Biochemist: The target is a YraN family protein from a Bacteroidota bacterium, with this sequence: MGPYGEALAAAYLRTQGYRLLFQNWRSGPHEIDLIAWHQGELAFIEVRTVSAHAPSPPETSIGPSKQAALHRAIQHFLQENPAYSALPARIDIVAIRLTHPPEVVLLPDAFR

The starting nanobody, numbered sequentially along its chain, is: EVQLVESGGGLVQAGGSLRLSCVASGILPDDAILAWYRQPPGNERDWVATIDNGITTYADSVKGRFTVSRDNAKNTLYLQMNSLEPEDTATYYCWDIEKQIWGQGTLVTVSS

Structural biologist: All the structures and changes in binding here come from computation, not experiment.

Biochemist: The first mutant changes the binder's I to Q at position 33, D to Y at 52 and I to V at 97. What do the original residues touch?

Structural biologist: I33 in CDR1 rests against target R19 and W37, and D52 in CDR2 hydrogen-bonds to W37. I97 in CDR3 contacts target W37 and Y84, with a backbone hydrogen bond to Y84. The mutant underperforms badly in silico, yielding no reliable complex. Disturbed packing around W37 may be responsible, but no substitution can be singled out.

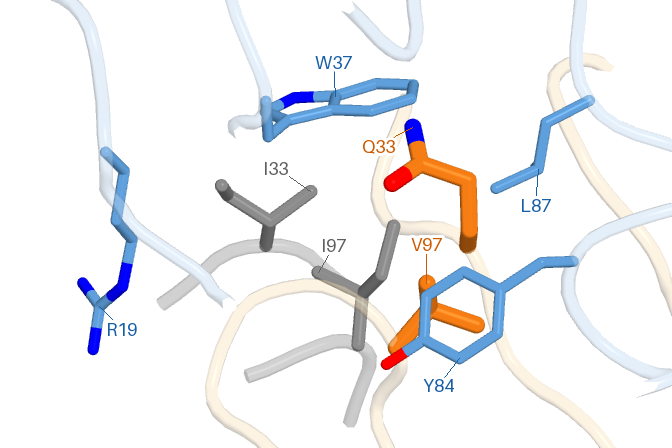
I to V at 97 and I to Q at 33 near target R19, W37, Y84 and L87, with old side chains gray, new ones orange and target residues blue. The close-ups each come from a single predicted structure, whose polar contacts are dashed; only those that persist from model to model count as bonds in the text.

Biochemist: What about D to Q at position 31?

Structural biologist: D31 in CDR1 forms a salt bridge and a backbone hydrogen bond with target R19. The substitution is predicted to be damaging. Glutamine keeps the backbone bond but loses the charge pairing, which probably matters in this setting.

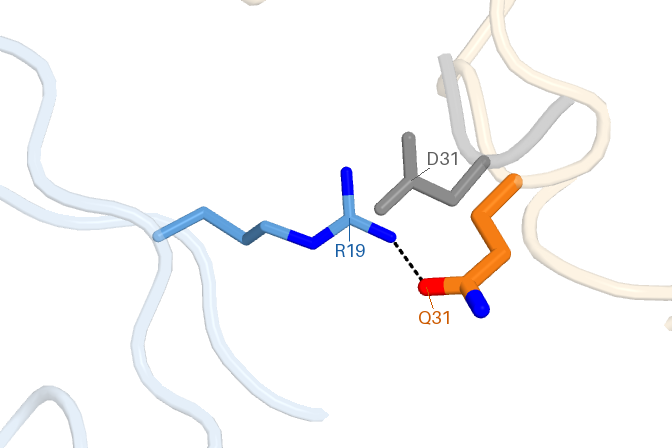
D to Q at 31, beside target R19.

Biochemist: And D to L at position 52?

Structural biologist: That aspartate hydrogen-bonds to target W37. Leucine is predicted to be severely damaging, and the binder has no dependable placement. A greasy side chain cannot make that bond, so the site seems to need polarity.

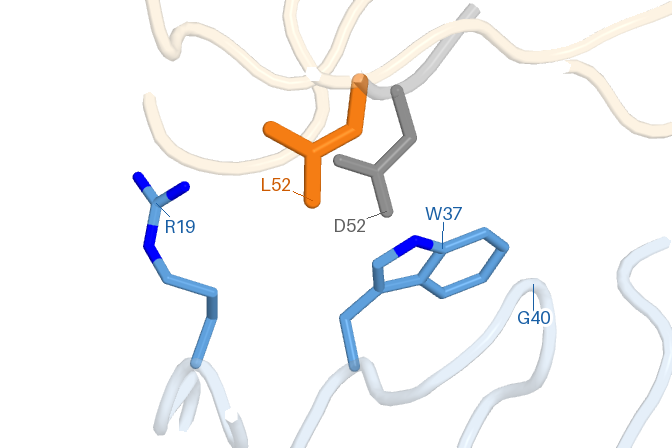
D to L at 52, with target R19, W37 and G40.

Biochemist: How does I to L at position 97 fare?

Structural biologist: The isoleucine lies against target W37 and Y84. This mutant outperforms the start in silico and becomes the current lead. Leucine keeps those contacts and the backbone bond, and also reaches target L21. Branching farther from the backbone probably suits this hydrophobic patch.

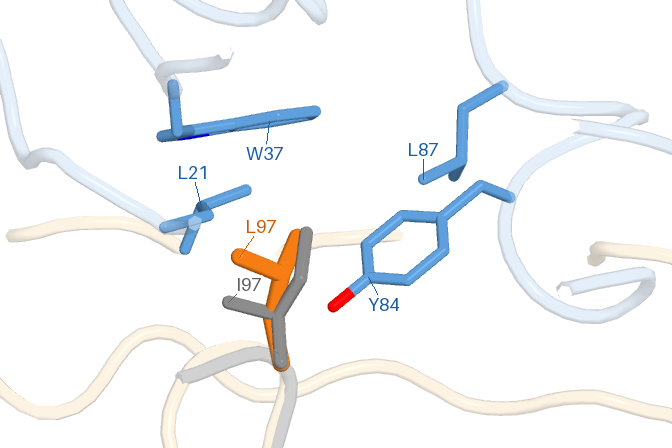
I to L at 97, among target L21, W37, Y84 and L87.

Biochemist: Next come I to R at position 33, D to A at 52 and L to W at 97.

Structural biologist: All three original residues meet target W37, with I33 also touching R19, and L97 touching L21 and Y84. The combination falls far below the current lead, underperforming in silico without a credible binding mode. Charge repulsion from R19, a lost hydrogen bond or crowding by tryptophan could each contribute.

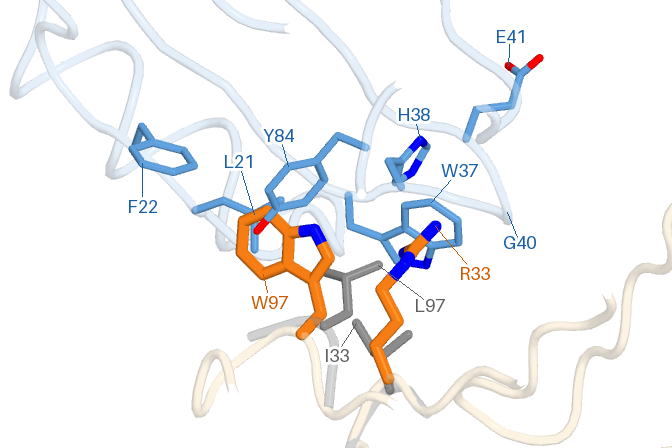
L to W at 97 and I to R at 33, overlaid on the earlier pose, with target L21, F22, W37, H38, G40, E41 and Y84.

Biochemist: What does D to L at position 31 do?

Structural biologist: It replaces an aspartate paired with target R19, and it underperforms in silico. The backbone bond survives and binder D52 picks up a salt bridge to R19, but that apparently does not make up for the lost pairing.

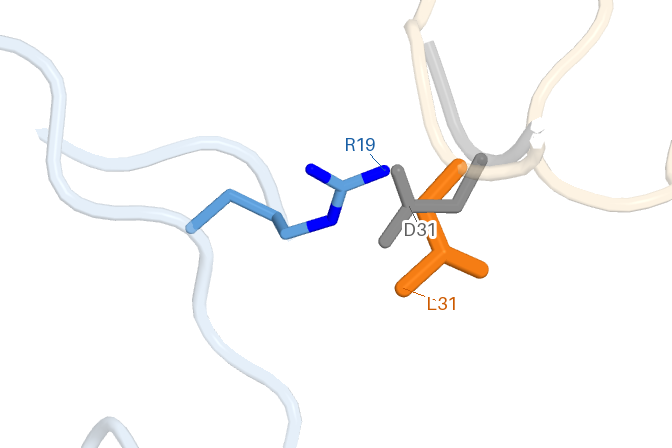
D to L at 31, beside target R19.

Biochemist: Take D to W at position 31, A to E at 32 and T to M at 50.

Structural biologist: D31 pairs with target R19, A32 only grazes it, and T50 in CDR2 sits against target W37. Together the substitutions are predicted to be highly damaging. No trustworthy complex emerges, so crowding by three larger side chains is only a guess.

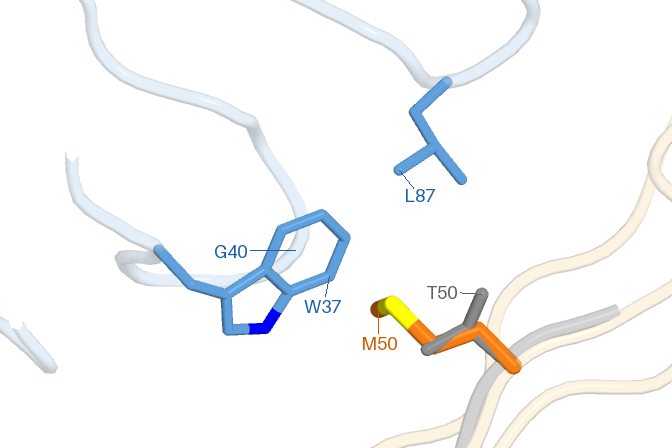
T to M at 50, overlaid on the earlier pose, with target W37, G40 and L87.

Biochemist: And D to E at position 31, A to P at 32 and E to D at 98?

Structural biologist: D31 and CDR3's E98 both form salt bridges with target R19, while A32 lies at its edge. In silico, this mutant underperforms by a wide margin and has no convincing pose. Both charges are retained, so their altered reach or proline's constraint on the loop might be the trouble.

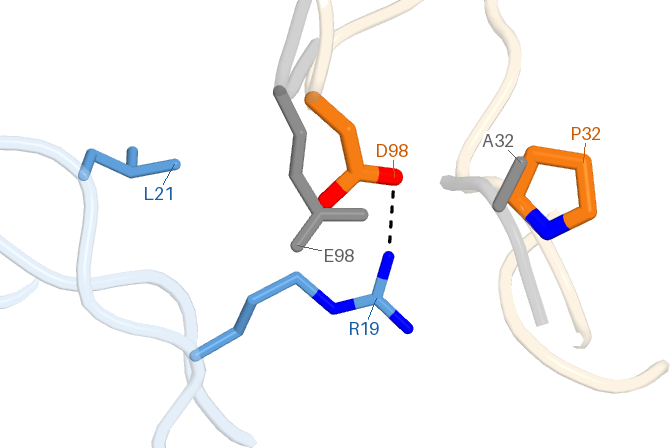
E to D at 98 and A to P at 32, with target R19 and L21.

Biochemist: What about I to V at position 33, N to R at 53 and W to Y at 95?

Structural biologist: I33 touches target R19 and W37, N53 in CDR2 has no consistent partner, and W95 in CDR3 lies against target A83 and Y84. The set is predicted to be advantageous and becomes the current lead. V33 and Y95 preserve the packing, and Y95 adds a hydrogen bond to Y84. R53 bonds to the backbone of target G17 and leans on R19 despite their like charges. Binder D52 trades its hydrogen bond to W37 for packing, and binder T57 meets target P88. The new hydrogen bonds may help, but their contributions cannot be separated.

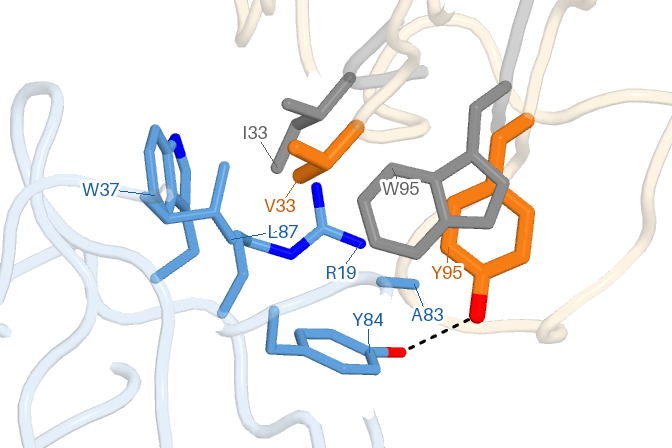
W to Y at 95 and I to V at 33, with target R19, W37, A83, Y84 and L87.

Biochemist: How about D to T at position 31?

Structural biologist: D31 now has packing, a backbone bond and a salt bridge with target R19. Threonine is predicted to be damaging. It keeps the packing and backbone bond, but its neutral hydrogen bond seems a poor replacement for the salt bridge here.

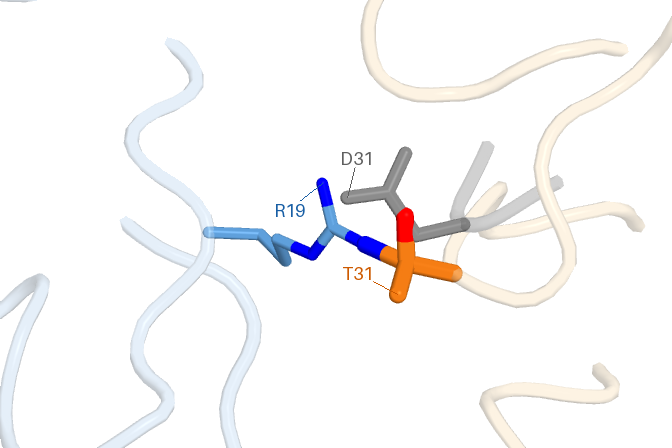
D to T at 31, beside target R19.

Biochemist: Now D to N at position 31, Y to K at 95 and L to N at 97.

Structural biologist: D31 engages target R19, while Y95 and L97 between them cover target L21, W37, A83 and Y84. The mutant underperforms heavily in silico, and its position on the target is uncertain. Polar side chains probably suit that hydrophobic surface poorly, though a salt bridge disappears too.

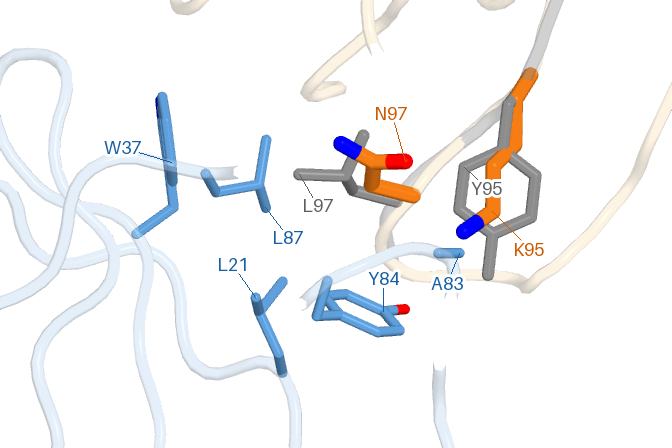
L to N at 97 and Y to K at 95, overlaid on the earlier pose, with target L21, W37, A83, Y84 and L87.

Biochemist: What of R to D at position 53, L to W at 97 and Q to M at 100?

Structural biologist: R53 contacts target G17 and R19, L97 meets L21, W37 and Y84, and Q100 in CDR3 touches target F22. These changes are predicted to be strongly damaging, leaving no reliable pose. Both mutants with tryptophan at 97 fare this way, suggesting limited room, although neither isolates it.

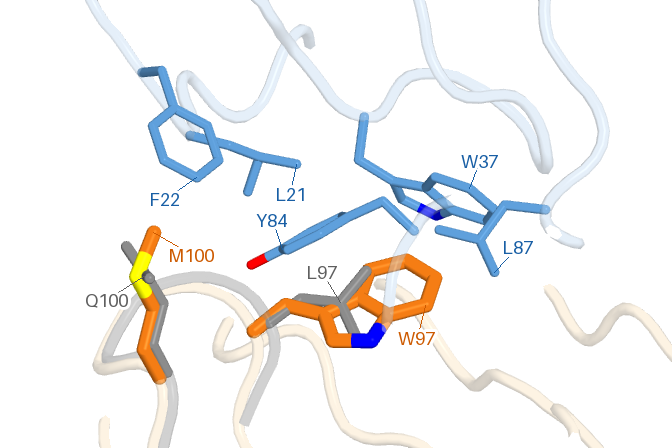
L to W at 97 and Q to M at 100, overlaid on the earlier pose, with target L21, F22, W37, Y84 and L87.

Biochemist: What does D to Q at position 31 do in the current lead?

Structural biologist: Again it removes a salt bridge to target R19, along with some packing. This time it outperforms in silico and becomes the current lead. Q31 keeps the backbone bond, binder D30 adds its own to R19, and D52 takes over the salt bridge. That rearrangement may explain the reversal, although D52's bridge did not rescue leucine at 31 earlier. The same substitution can evidently act differently as its neighbors change.

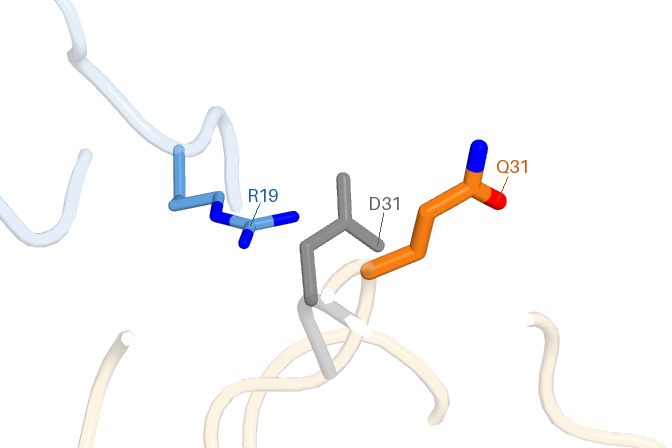
D to Q at 31, beside target R19.

Biochemist: And D to E at position 52?

Structural biologist: D52 now pairs with target R19 and lies against W37. Glutamate is predicted to be tolerated, with no clear gain, so the current lead stays. E52 touches both residues without the salt bridge, and binder Q31 gains packing with R19. Binder D30 loses its bond to R19, and R53 loses its contacts with G17 and R19. The contacts do not readily explain the even result.

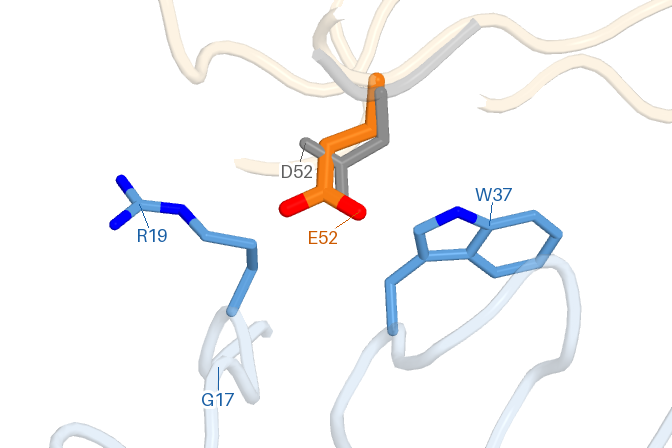
D to E at 52, with target G17, R19 and W37.

Biochemist: Consider Q to T at position 31, E to Q at 98 and Q to E at 100.

Structural biologist: Q31 has its backbone bond to target R19, E98 touches R19 and L21, and Q100 touches F22. Predicted to be advantageous, this trio becomes the current lead. T31 rests against R19, Q98 keeps only L21, and E100 stays at F22. Binder T57 gains a hydrogen bond to the backbone of target G40, and D52 adds packing with R19, while D30 and R53 lose their bonds to the target. E98 had already lost its salt bridge, so its charge may be dispensable, but the source of the gain is unclear.

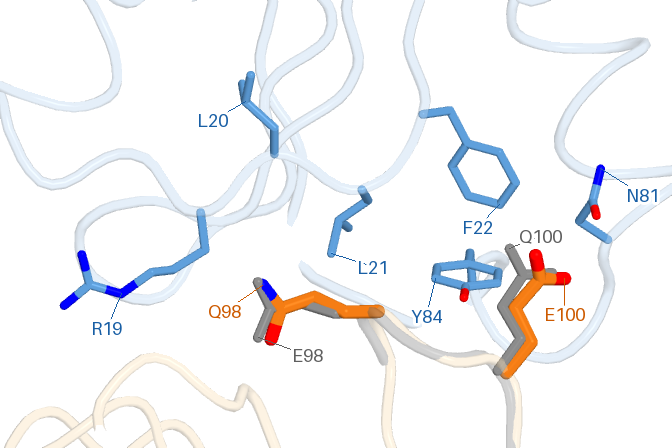
E to Q at 98 and Q to E at 100, with target R19, L20, L21, F22, N81 and Y84.

Biochemist: What about T to A at position 31, T to N at 57 and L to M at 97?

Structural biologist: T31 touches target R19, T57 in CDR2 bonds to G40 and contacts P88, and L97 lies against L21 and Y84. This mutant underperforms sharply in silico. A31 adds a backbone bond to R19, M97 adds contact with W37, and R53 regains G17 and R19. However, N57 keeps G40 but loses P88, binder W47 loses target A86, and Y95 loses its packing with Y84. Those nonpolar losses may outweigh the gains.

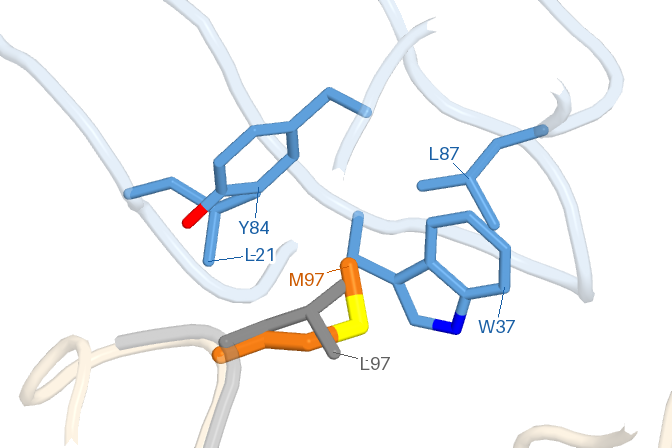
L to M at 97, among target L21, W37, Y84 and L87.

Biochemist: Which design comes out best overall?

Structural biologist: The one carrying T31, V33, R53, Y95, L97, Q98 and E100. It far outperforms the start in silico, with a confidently modelled interface. Its sequence is: EVQLVESGGGLVQAGGSLRLSCVASGILPDTAVLAWYRQPPGNERDWVATIDRGITTYADSVKGRFTVSRDNAKNTLYLQMNSLEPEDTATYYCYDLQKEIWGQGTLVTVSS

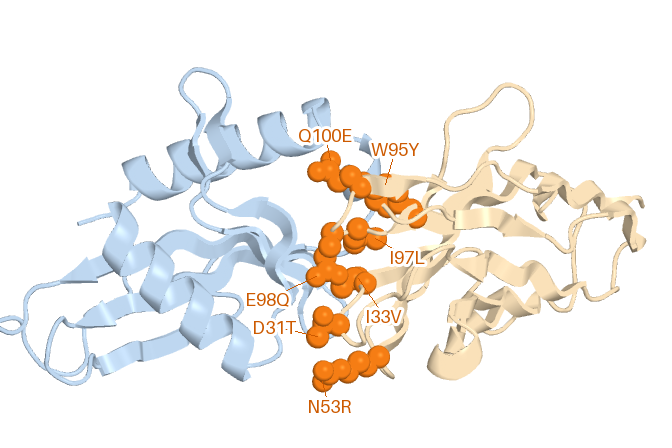
The final complex, with the target pale blue, the binder pale orange and side chains that differ from the start as orange spheres.

Biochemist: So what does this target want from a binder?

Structural biologist: The predictions favor hydrophobic coverage of target L21, W37, A83 and Y84. On the binder, that means leucine at 97, an aromatic such as tyrosine at 95 and a compact branched residue at 33, with T50 beside W37. Framework Y37 and W102 meet target A83, and W47 covers A86, L87 and P88.

Around that core, they favor an acidic residue at binder position 52, near target R19 and W37, and threonine at 57 for G40 and P88. Polar side chains at 98 and 100 can lie against L21 and F22. Position 31 depends on context, so a neutral residue there needs judging alongside R19's other partners.

They argue against leucine at 52 and, less certainly because these came in combinations, against tryptophan or asparagine at 97, lysine at 95 and long polar side chains at 33.